User: A phenylalanine, the second of an adjacent pair, sits amid the helical binding site on the target, ATP synthase subunit delta from Pseudoalteromonas translucida. A 68-residue minibinder is modelled against it.

Target sequence: MSELTTIARPYAKAAFELAVEKGTIESWNEMLFFAGHVASNEKASALLAGMPTATTQAELFIQICAEQLNEQGQNLVKVMAENGRLIALPAVAQLFAKFKAEYDKEIDVDVISATPLVAAQQESLVAALEKRFARKVKLNCSEDAAVVGGLIIKAGDTVIDGSIRGKLNRLATTLQS

Starting binder: SRADRLRVLLIKREILQNVLGILRALEKRLKAEGARSRKQQRENRDWINAFEFDLPKVKRQIAELRAQ

Backbone model:
């Protein structure tokens, strides 16, 4: 892992977590792609090197990017400039794109219910699961009449048993500890 | 100054042109992969469209400053 990648990782991770929370992964990916190319451009770098303060460097960088950066992207540039880290923006863009690629690889989530889930229920559940796991979710629904009241949700090794039977089992376990 | 603003716009035009070149080369490679890369092809085309929308604006701003 390069030193620029190490420097870039906290910024890329913070931006990615915000992008997942706000549903703005694609717009962040585009902004960071462009900002990385601005930071790599020799003419832009030379002009920035002539700026006397982090504030003027950030203002110039944002001026070059113009409409390519929204307010959140501009704030990232300001923070990175303040820390002398604009040189790491290409690495930030690469890490963000990598995080997005991993995010786009769906996780399979099995949902077991006594009755079929309607489309609106499935959409709400997918949204909640994507927020909780910070991953794109593929929902695999099945029916089992033995599931009394609620849902059983299986995502990899994680099981969320919201059935009446599962709630009683968890209560019994809690009382034993 | 006008000269400083022109320098910034010329740099932005160069970066937009370079980025579009990269994305168009990537589009060619993705199309060769066929259906396996269909999602990436759509995303790449969306980015090309966005930057192609912006490039004429920058060119117009350059022309306006040079005409003053």
């Amino acid at each position: 892992m390069s030193e620029l990648t190490t420097i870039a990782r906290p910024y890329a991770k913070a931006a990615f977590e915000l992008a997942v929370e706000k549903g703005t992964i694609e717009s962040w990916n585009e902004m960071l792609f462009f900002a990385g190319h601005v930071a790599s451009n020799e003419k832009a770098s030379a002009l920035l090197a002539g700026m006397p303060t982090a504030t003027t460097q950030a203002e110039l960088f944002i001026q070059i990017c113009a409409e390519q950066l929204n307010e959140q992207g501009q704030n990232l540039v300001k923070v990175m400039a303040e820390n002398g880290r604009l040189i790491a923006l290409p690495a930030v863009a690469q890490l963000f794109a990598k995080f997005k690629a991993e995010y786009d690889k769906e996780i399979d989530v099995d949902v077991i219910s006594a009755t079929p889930l309607v489309a609106a229920q499935q959409e709400s559940l997918v949204a909640a699961l994507e927020k909780r796991f910070a991953r794109k979710v593929k929902l695999n629904c099945s029916e089992d009449a033995a599931v009394v009241g609620g849902l059983i949700i299986k995502a990899g090794d994680t099981v969320i048993d919201g059935s009446i039977r599962g709630k009683l089992n968890r209560l019994a376990t809690t009382l034993q500890s | 100054s006008r000269a400083d603003r022109l320098r910034v716009l010329l740099i932005k035009r160069e970066i937009l042109q370079n980025v579009l070149g990269i994305l168009r080369a990537l589009e060619k490679r993705l199309k060769a992969e066929g259906a396996r890369s269909r999602k990436q092809q759509r995303e790449n085309r969306d980015w090309i469209n966005a930057f192609e929308f912006d490039l004429p604006k920058v060119k117009r701003q350059i022309a306006e400053l040079r005409a003053q």

How do they fit together?

Advisor: The structures here are computed, and each change is judged from the predicted interface, with nothing measured. That phenylalanine is the target's F34, contacted by the binder's I15, L16 and F51. The binder's first helix runs from the target's L47 and I64, past K43 and N41, to H37 and F33. Its second helix faces a charged area that includes the target's E26, E30, K100 and D104.

User: What does D4L+I15V+W47Q do to the starting design?

Advisor: Predicted binding is stronger, and this candidate becomes the current lead. The binder's D4 has no steady partner, whereas L4 rests against the target's L47, plausibly extending the hydrophobic contact. V15, though smaller than isoleucine, still reaches the target's F34, H37, V38 and N41. In the second helix, Q47 keeps the tryptophan's contact with the target's E30 but gives up N29, F33 and a hydrogen bond to E26. The changes come together, so none can take sole credit.

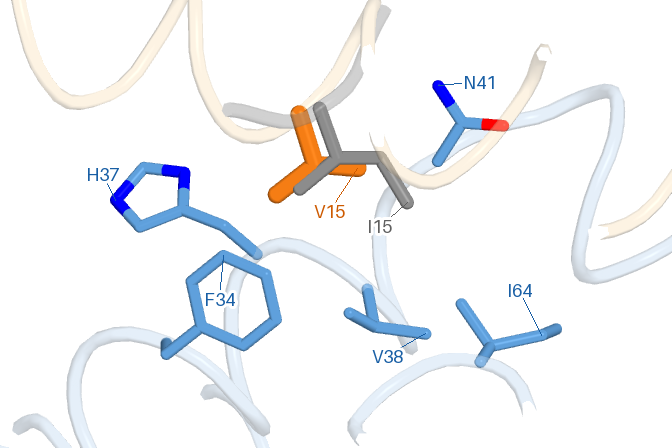
I15V beside the target's F34, H37, V38 and N41, with the old side chain gray, the new one orange and target residues blue. Here and below, any dashes link polar atoms that lie close in one sampled model; the text counts only contacts that most of the models share.

User: With those carried forward, what about L4F+I22F?

Advisor: This pair weakens predicted binding, so the current lead stays. The binder's F4 touches the target's L60 as well as L47, and F22 lies against the target's F33, which I22 only grazes. The contacts don't explain the decline, but they do show that touching more of the target need not help.

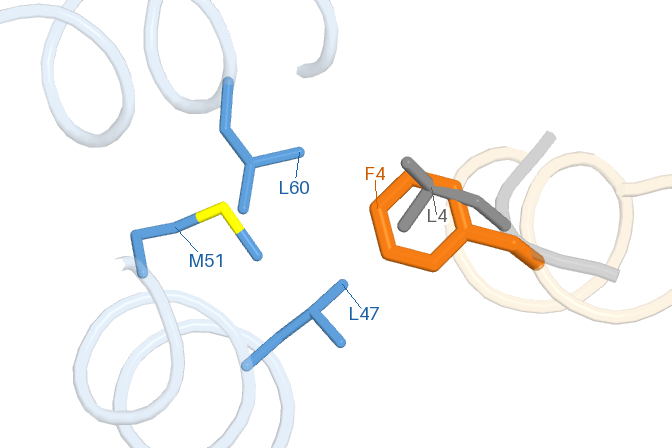
L4F with the target's L47, M51 and L60.

User: And I11T+I22M+F51M?

Advisor: Predicted binding is much weaker. The binder's I11 sits among the target's K43, A44, L47 and I64, and the shorter, more polar threonine no longer reaches L47. M22 meets the target's H37, while M51 keeps the phenylalanine's partners, F34 and Q68. The binder's L4 and L23 also lose their contacts. Poorer hydrophobic packing is a likely cause, though it cannot be assigned to one change.

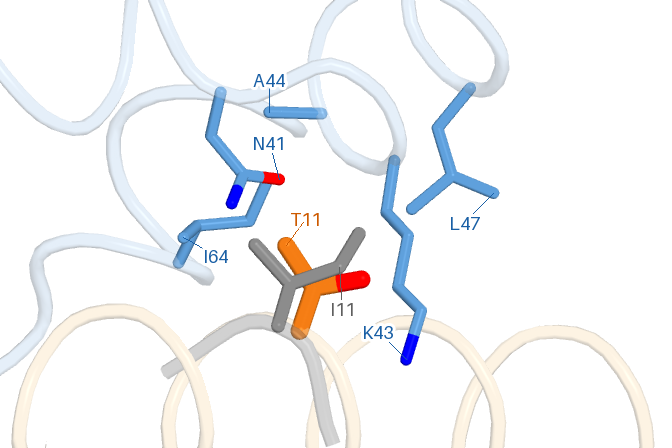
I11T among the target's N41, K43, A44, L47 and I64.

User: How does I11L+L16P fare?

Advisor: It gives far weaker predicted binding. The binder shifts on the target, and neither new residue finds a steady partner, so the packing of I11 and the contact of L16 with the target's F34 are both gone. Proline lacks the backbone hydrogen a helix needs and may distort the first helix, which makes it hard to judge leucine at 11 separately.

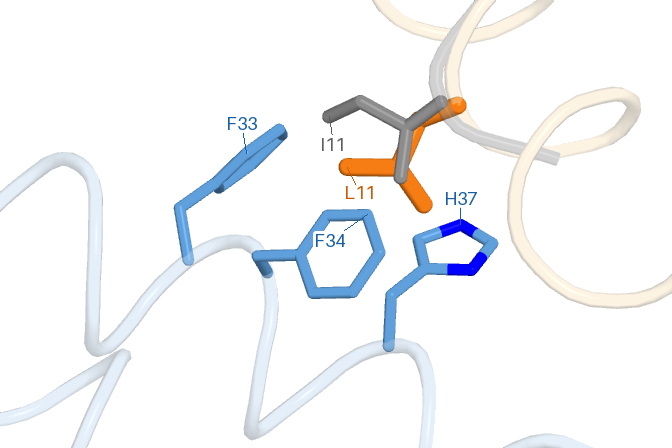
I11L near the target's F33, F34 and H37, with the old binder overlaid on the candidate.

User: What happens with K12R+N18D?

Advisor: Binding is predicted to be stronger, making this the current lead. The binder's K12 forms a salt bridge with the target's E67. R12 instead hydrogen-bonds to the backbone of the target's Q63 and I64 and lies against A66. Arginine's broad tip carries several donors, which suits carbonyls exposed where a helix ends. D18 loses the asparagine's faint contact with the target's H37, so arginine is the likelier contributor, though it is not tested alone.

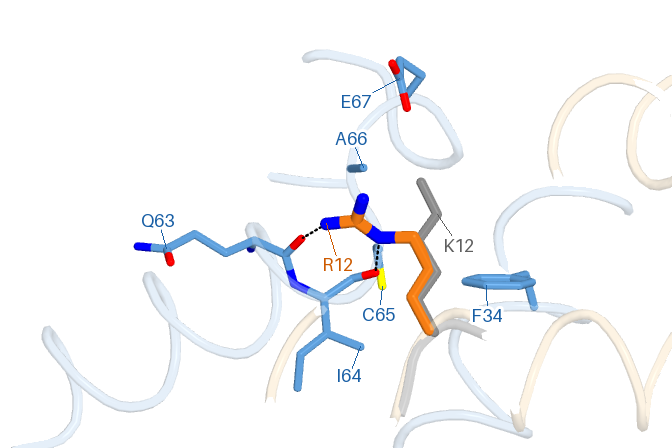
K12R beside the target's Q63, I64, C65, A66 and E67.

User: Building on that design, what does R7Q+L16Q+L23I give?

Advisor: A large drop in predicted binding. The binder's Q7 still touches the target's L47, and Q16 still touches F34, but a polar amide is probably a poorer neighbour for that ring than leucine. I23 loses the leucine's contact with the target's F33, and the salt bridge from the binder's E43 to the target's K100 also disappears.

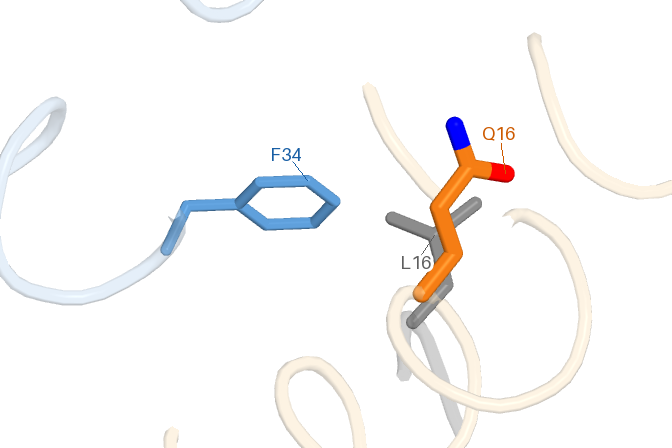
L16Q next to the target's F34.

User: What about I22M+E43Y+Q47R?

Advisor: Predicted binding is about the same, and the current lead is kept. The binder's Y43 hydrogen-bonds to the target's E26, removing the glutamate's repulsion with E26 and D104 but also its salt bridge to K100. R47 adds a salt bridge to the target's E30. M22 settles on the target's H37, while the binder's L23 leaves F33. Gains and losses may cancel, or these contacts may count for little.

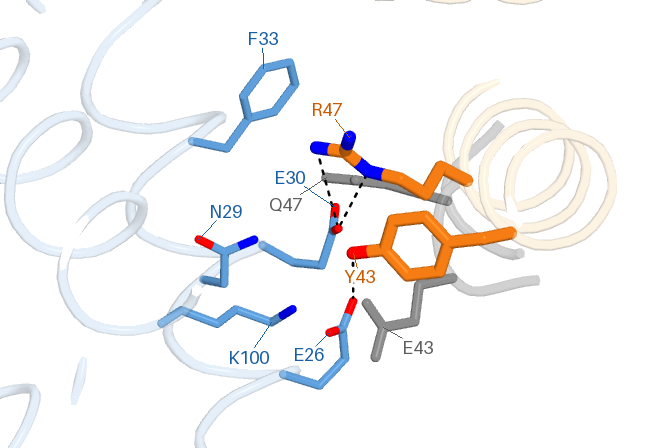
E43Y and Q47R facing the target's E26, E30, F33 and K100.

User: How does I11V+E43D compare?

Advisor: It is weaker in predicted binding. Like threonine, the binder's V11 keeps the target's K43, A44 and I64 but falls short of L47, which the binder's L4 also loses. D43 preserves the salt bridge to the target's K100 and remains close to the acidic E26. With that charge pattern largely intact, the missing carbon at 11 is the likelier cause.

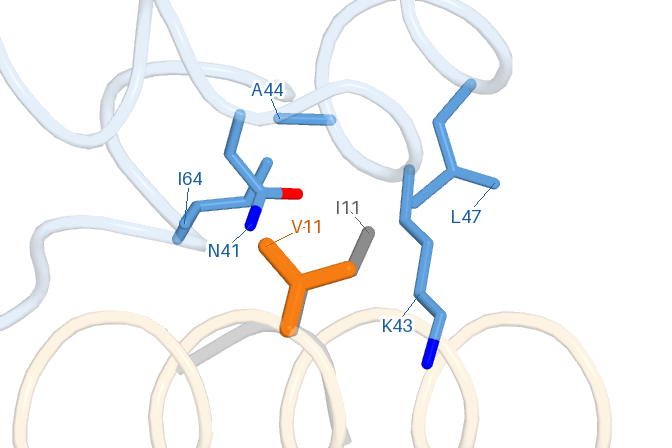
I11V with the target's N41, K43, A44, L47 and I64.

User: And E43R+A50R?

Advisor: These leave predicted binding essentially unchanged, so they are not adopted. The binder's R43 pairs with the target's E26 but now sits near the like-charged K100. R50 forms a salt bridge with the target's E30, where alanine has no steady contact, while the binder's K39 loses its bridge to D104. Among such mixed charges, reversing one probably just trades partners.

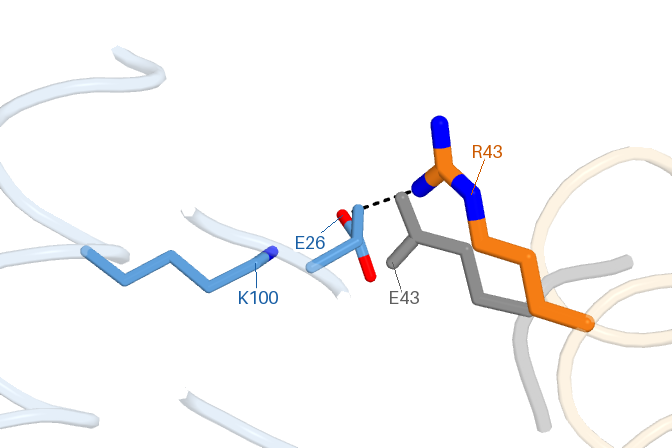
E43R with the target's E26 and K100.

User: What does I11R+R42V do?

Advisor: Predicted binding is much weaker, and the binder can no longer be placed reliably. The binder's R42 has no steady target contact to lose. I11, however, occupies a largely nonpolar spot beside the target's K43, where a long, positive side chain would be expected to fit badly. Valine could also unsettle the second helix.

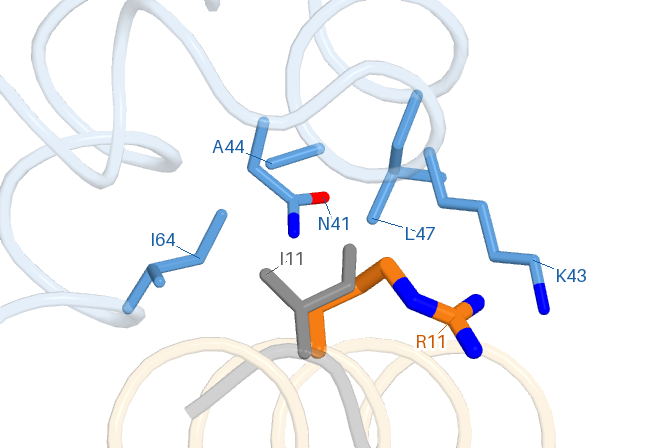
I11R against the target's N41, K43, A44, L47 and I64.

User: What comes of V15Q+Q47F?

Advisor: Much weaker predicted binding, with no dependable arrangement from which to read new contacts. In the current lead, the binder's V15 nestles among the target's F34, H37, V38 and N41, and a longer, polar glutamine may not suit that space. F47 replaces a polar neighbour of the target's E30, although the starting design does accommodate an aromatic residue there.

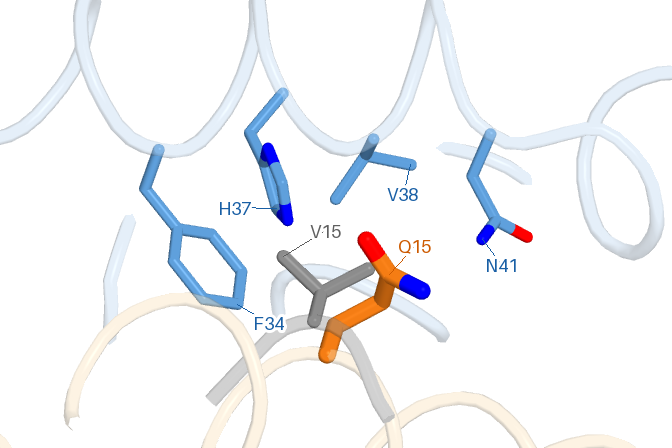
V15Q among the target's F34, H37, V38 and N41.

User: How about L4F+F51L?

Advisor: Predicted binding falls sharply, and the binder's position is uncertain. Its F51 normally lies against the target's F34 and Q68, and leucine offers no flat ring to set against them. The earlier candidate with L4F still docks, which casts suspicion on F51L, though the two candidates differ elsewhere too.

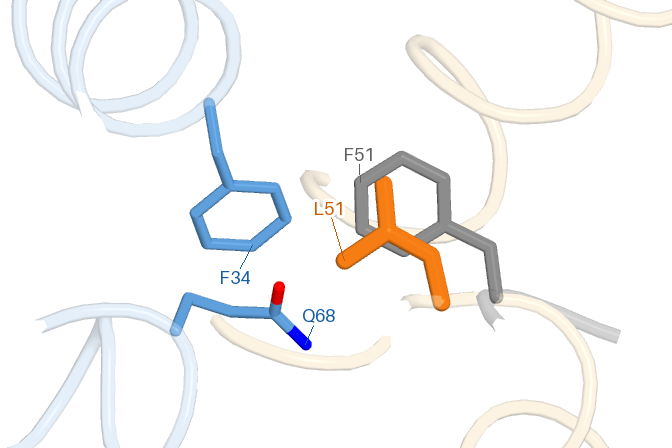
F51L near the target's F34 and Q68, with the candidate overlaid on the current lead.

User: And I11A+Q47F?

Advisor: The prediction is for far weaker binding, without a trustworthy placement. Alanine removes most of the side chain that the binder's I11 sets between the target's A44, L47 and I64, probably leaving a gap. Q47F, beside the target's E30, also appears with V15Q, so its share of either loss is unknown.

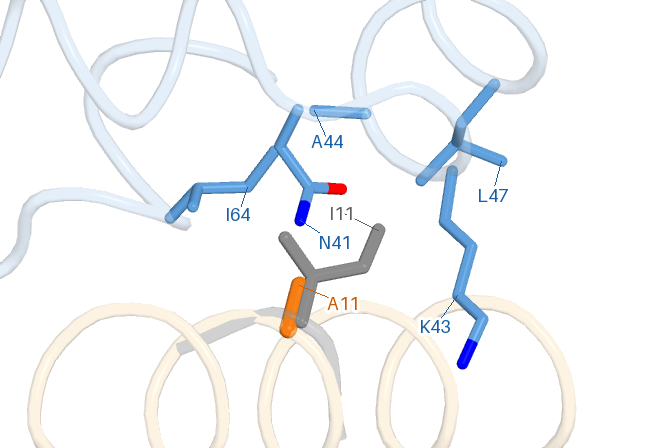
I11A by the target's N41, K43, A44, L47 and I64, superimposed on the current lead.

User: What is the effect of L4Q+E14K+L23P?

Advisor: Predicted binding weakens greatly, and no reliable complex emerges. In the current lead, the binder's E14 hydrogen-bonds to the target's N41 and forms a salt bridge with K43, an attraction that lysine would turn into repulsion. Q4 makes the contact with the target's L47 polar, and P23 puts a helix breaker opposite F33. Any of these could be responsible.

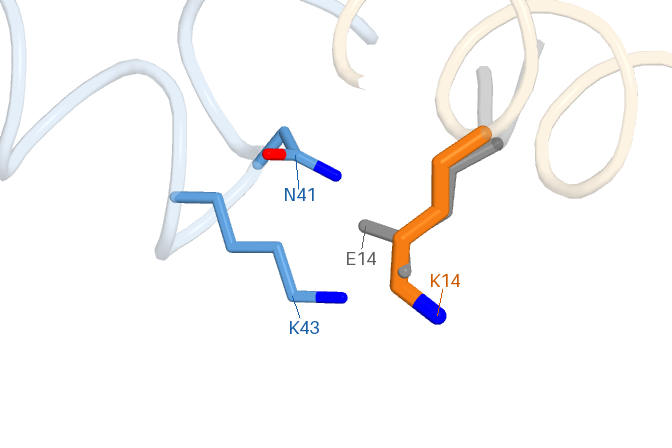
E14K near the target's N41 and K43, with the candidate overlaid on the current lead.

User: What about L4F+I11W?

Advisor: Binding is predicted to be far weaker, and the docking is unresolved. The binder's L4 and I11 both touch the target's L47 in the current lead, and two aromatic replacements may crowd that area. Tryptophan in particular seems too large for the space by the target's A44 and I64.

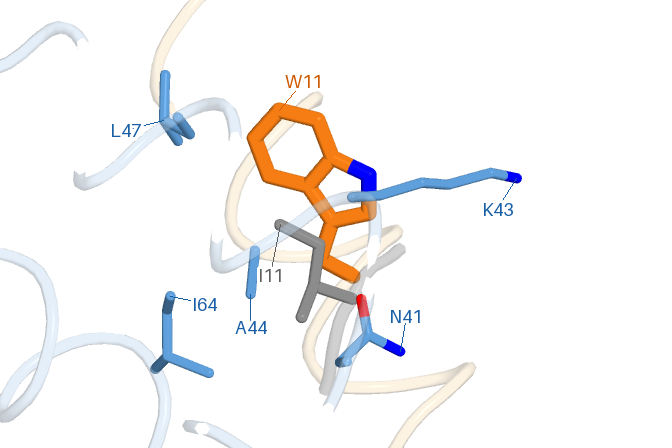
I11W beside the target's N41, K43, A44, L47 and I64.

User: How does L16I+Q47K turn out?

Advisor: Predicted binding holds roughly steady, so the current lead remains. The binder's I16 keeps the leucine's nonpolar contact with the target's F34. K47 still touches the target's E30 and adds a salt bridge to E26, while the binder's L23 loses F33. Again, a new charge pair on the second helix comes with no net gain.

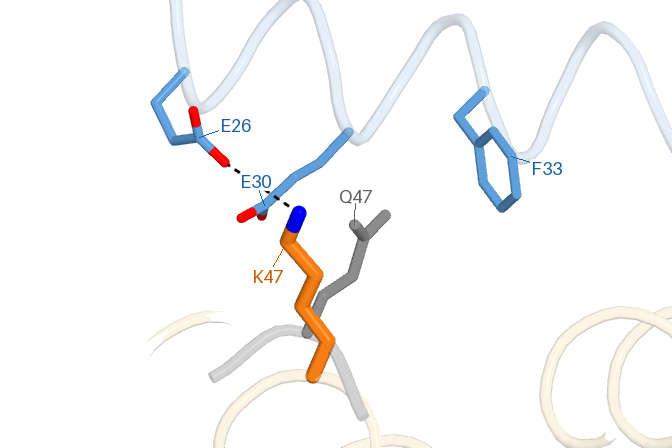
Q47K facing the target's E26, E30 and F33.

User: Which design is best overall?

Advisor: The one carrying D4L+K12R+I15V+N18D+W47Q. Its predicted binding is much stronger than the starting design's, and its interface is modelled with confidence.

Final binder: SRALRLRVLLIRREVLQDVLGILRALEKRLKAEGARSRKQQRENRDQINAFEFDLPKVKRQIAELRAQ

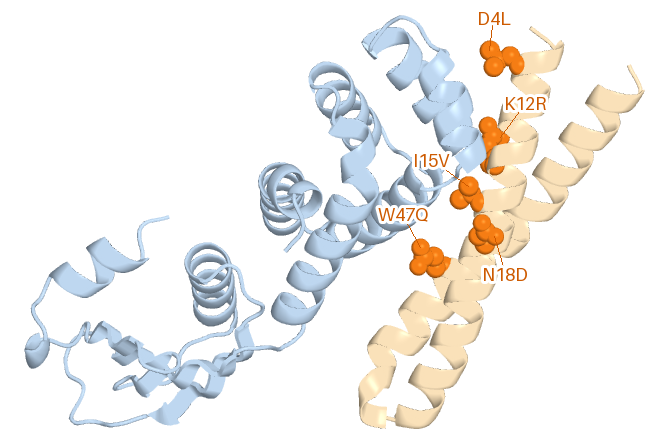
The whole final complex, with the target pale blue, the binder pale orange and side chains that differ from the start as orange spheres.

User: So what does this target want from a binder?

Advisor: The predictions favor a closely fitted nonpolar face on the first helix, with the caveat that every candidate combines changes. Isoleucine at binder position 11 fits between the target's A44, L47 and I64, and every candidate replacing it has weaker predicted binding. Leucine at 4 extends that patch. Around the target's F34, the favored binder residues are valine at 15, leucine or isoleucine at 16 and phenylalanine at 51, with V19 and L23 covering the target's F33.

At the edges, the predictions favor the binder's R12 against the backbone of the target's Q63 and I64, and E14 against its N41 and K43. Binder positions 43, 47 and 50 tolerate several side chains, but extra salt bridges to the target's E26 or E30 bring no predicted gain. The things to avoid are proline in the first helix, polar residues in the nonpolar face, a positive charge at 14, and aromatic bulk at 4 or 11.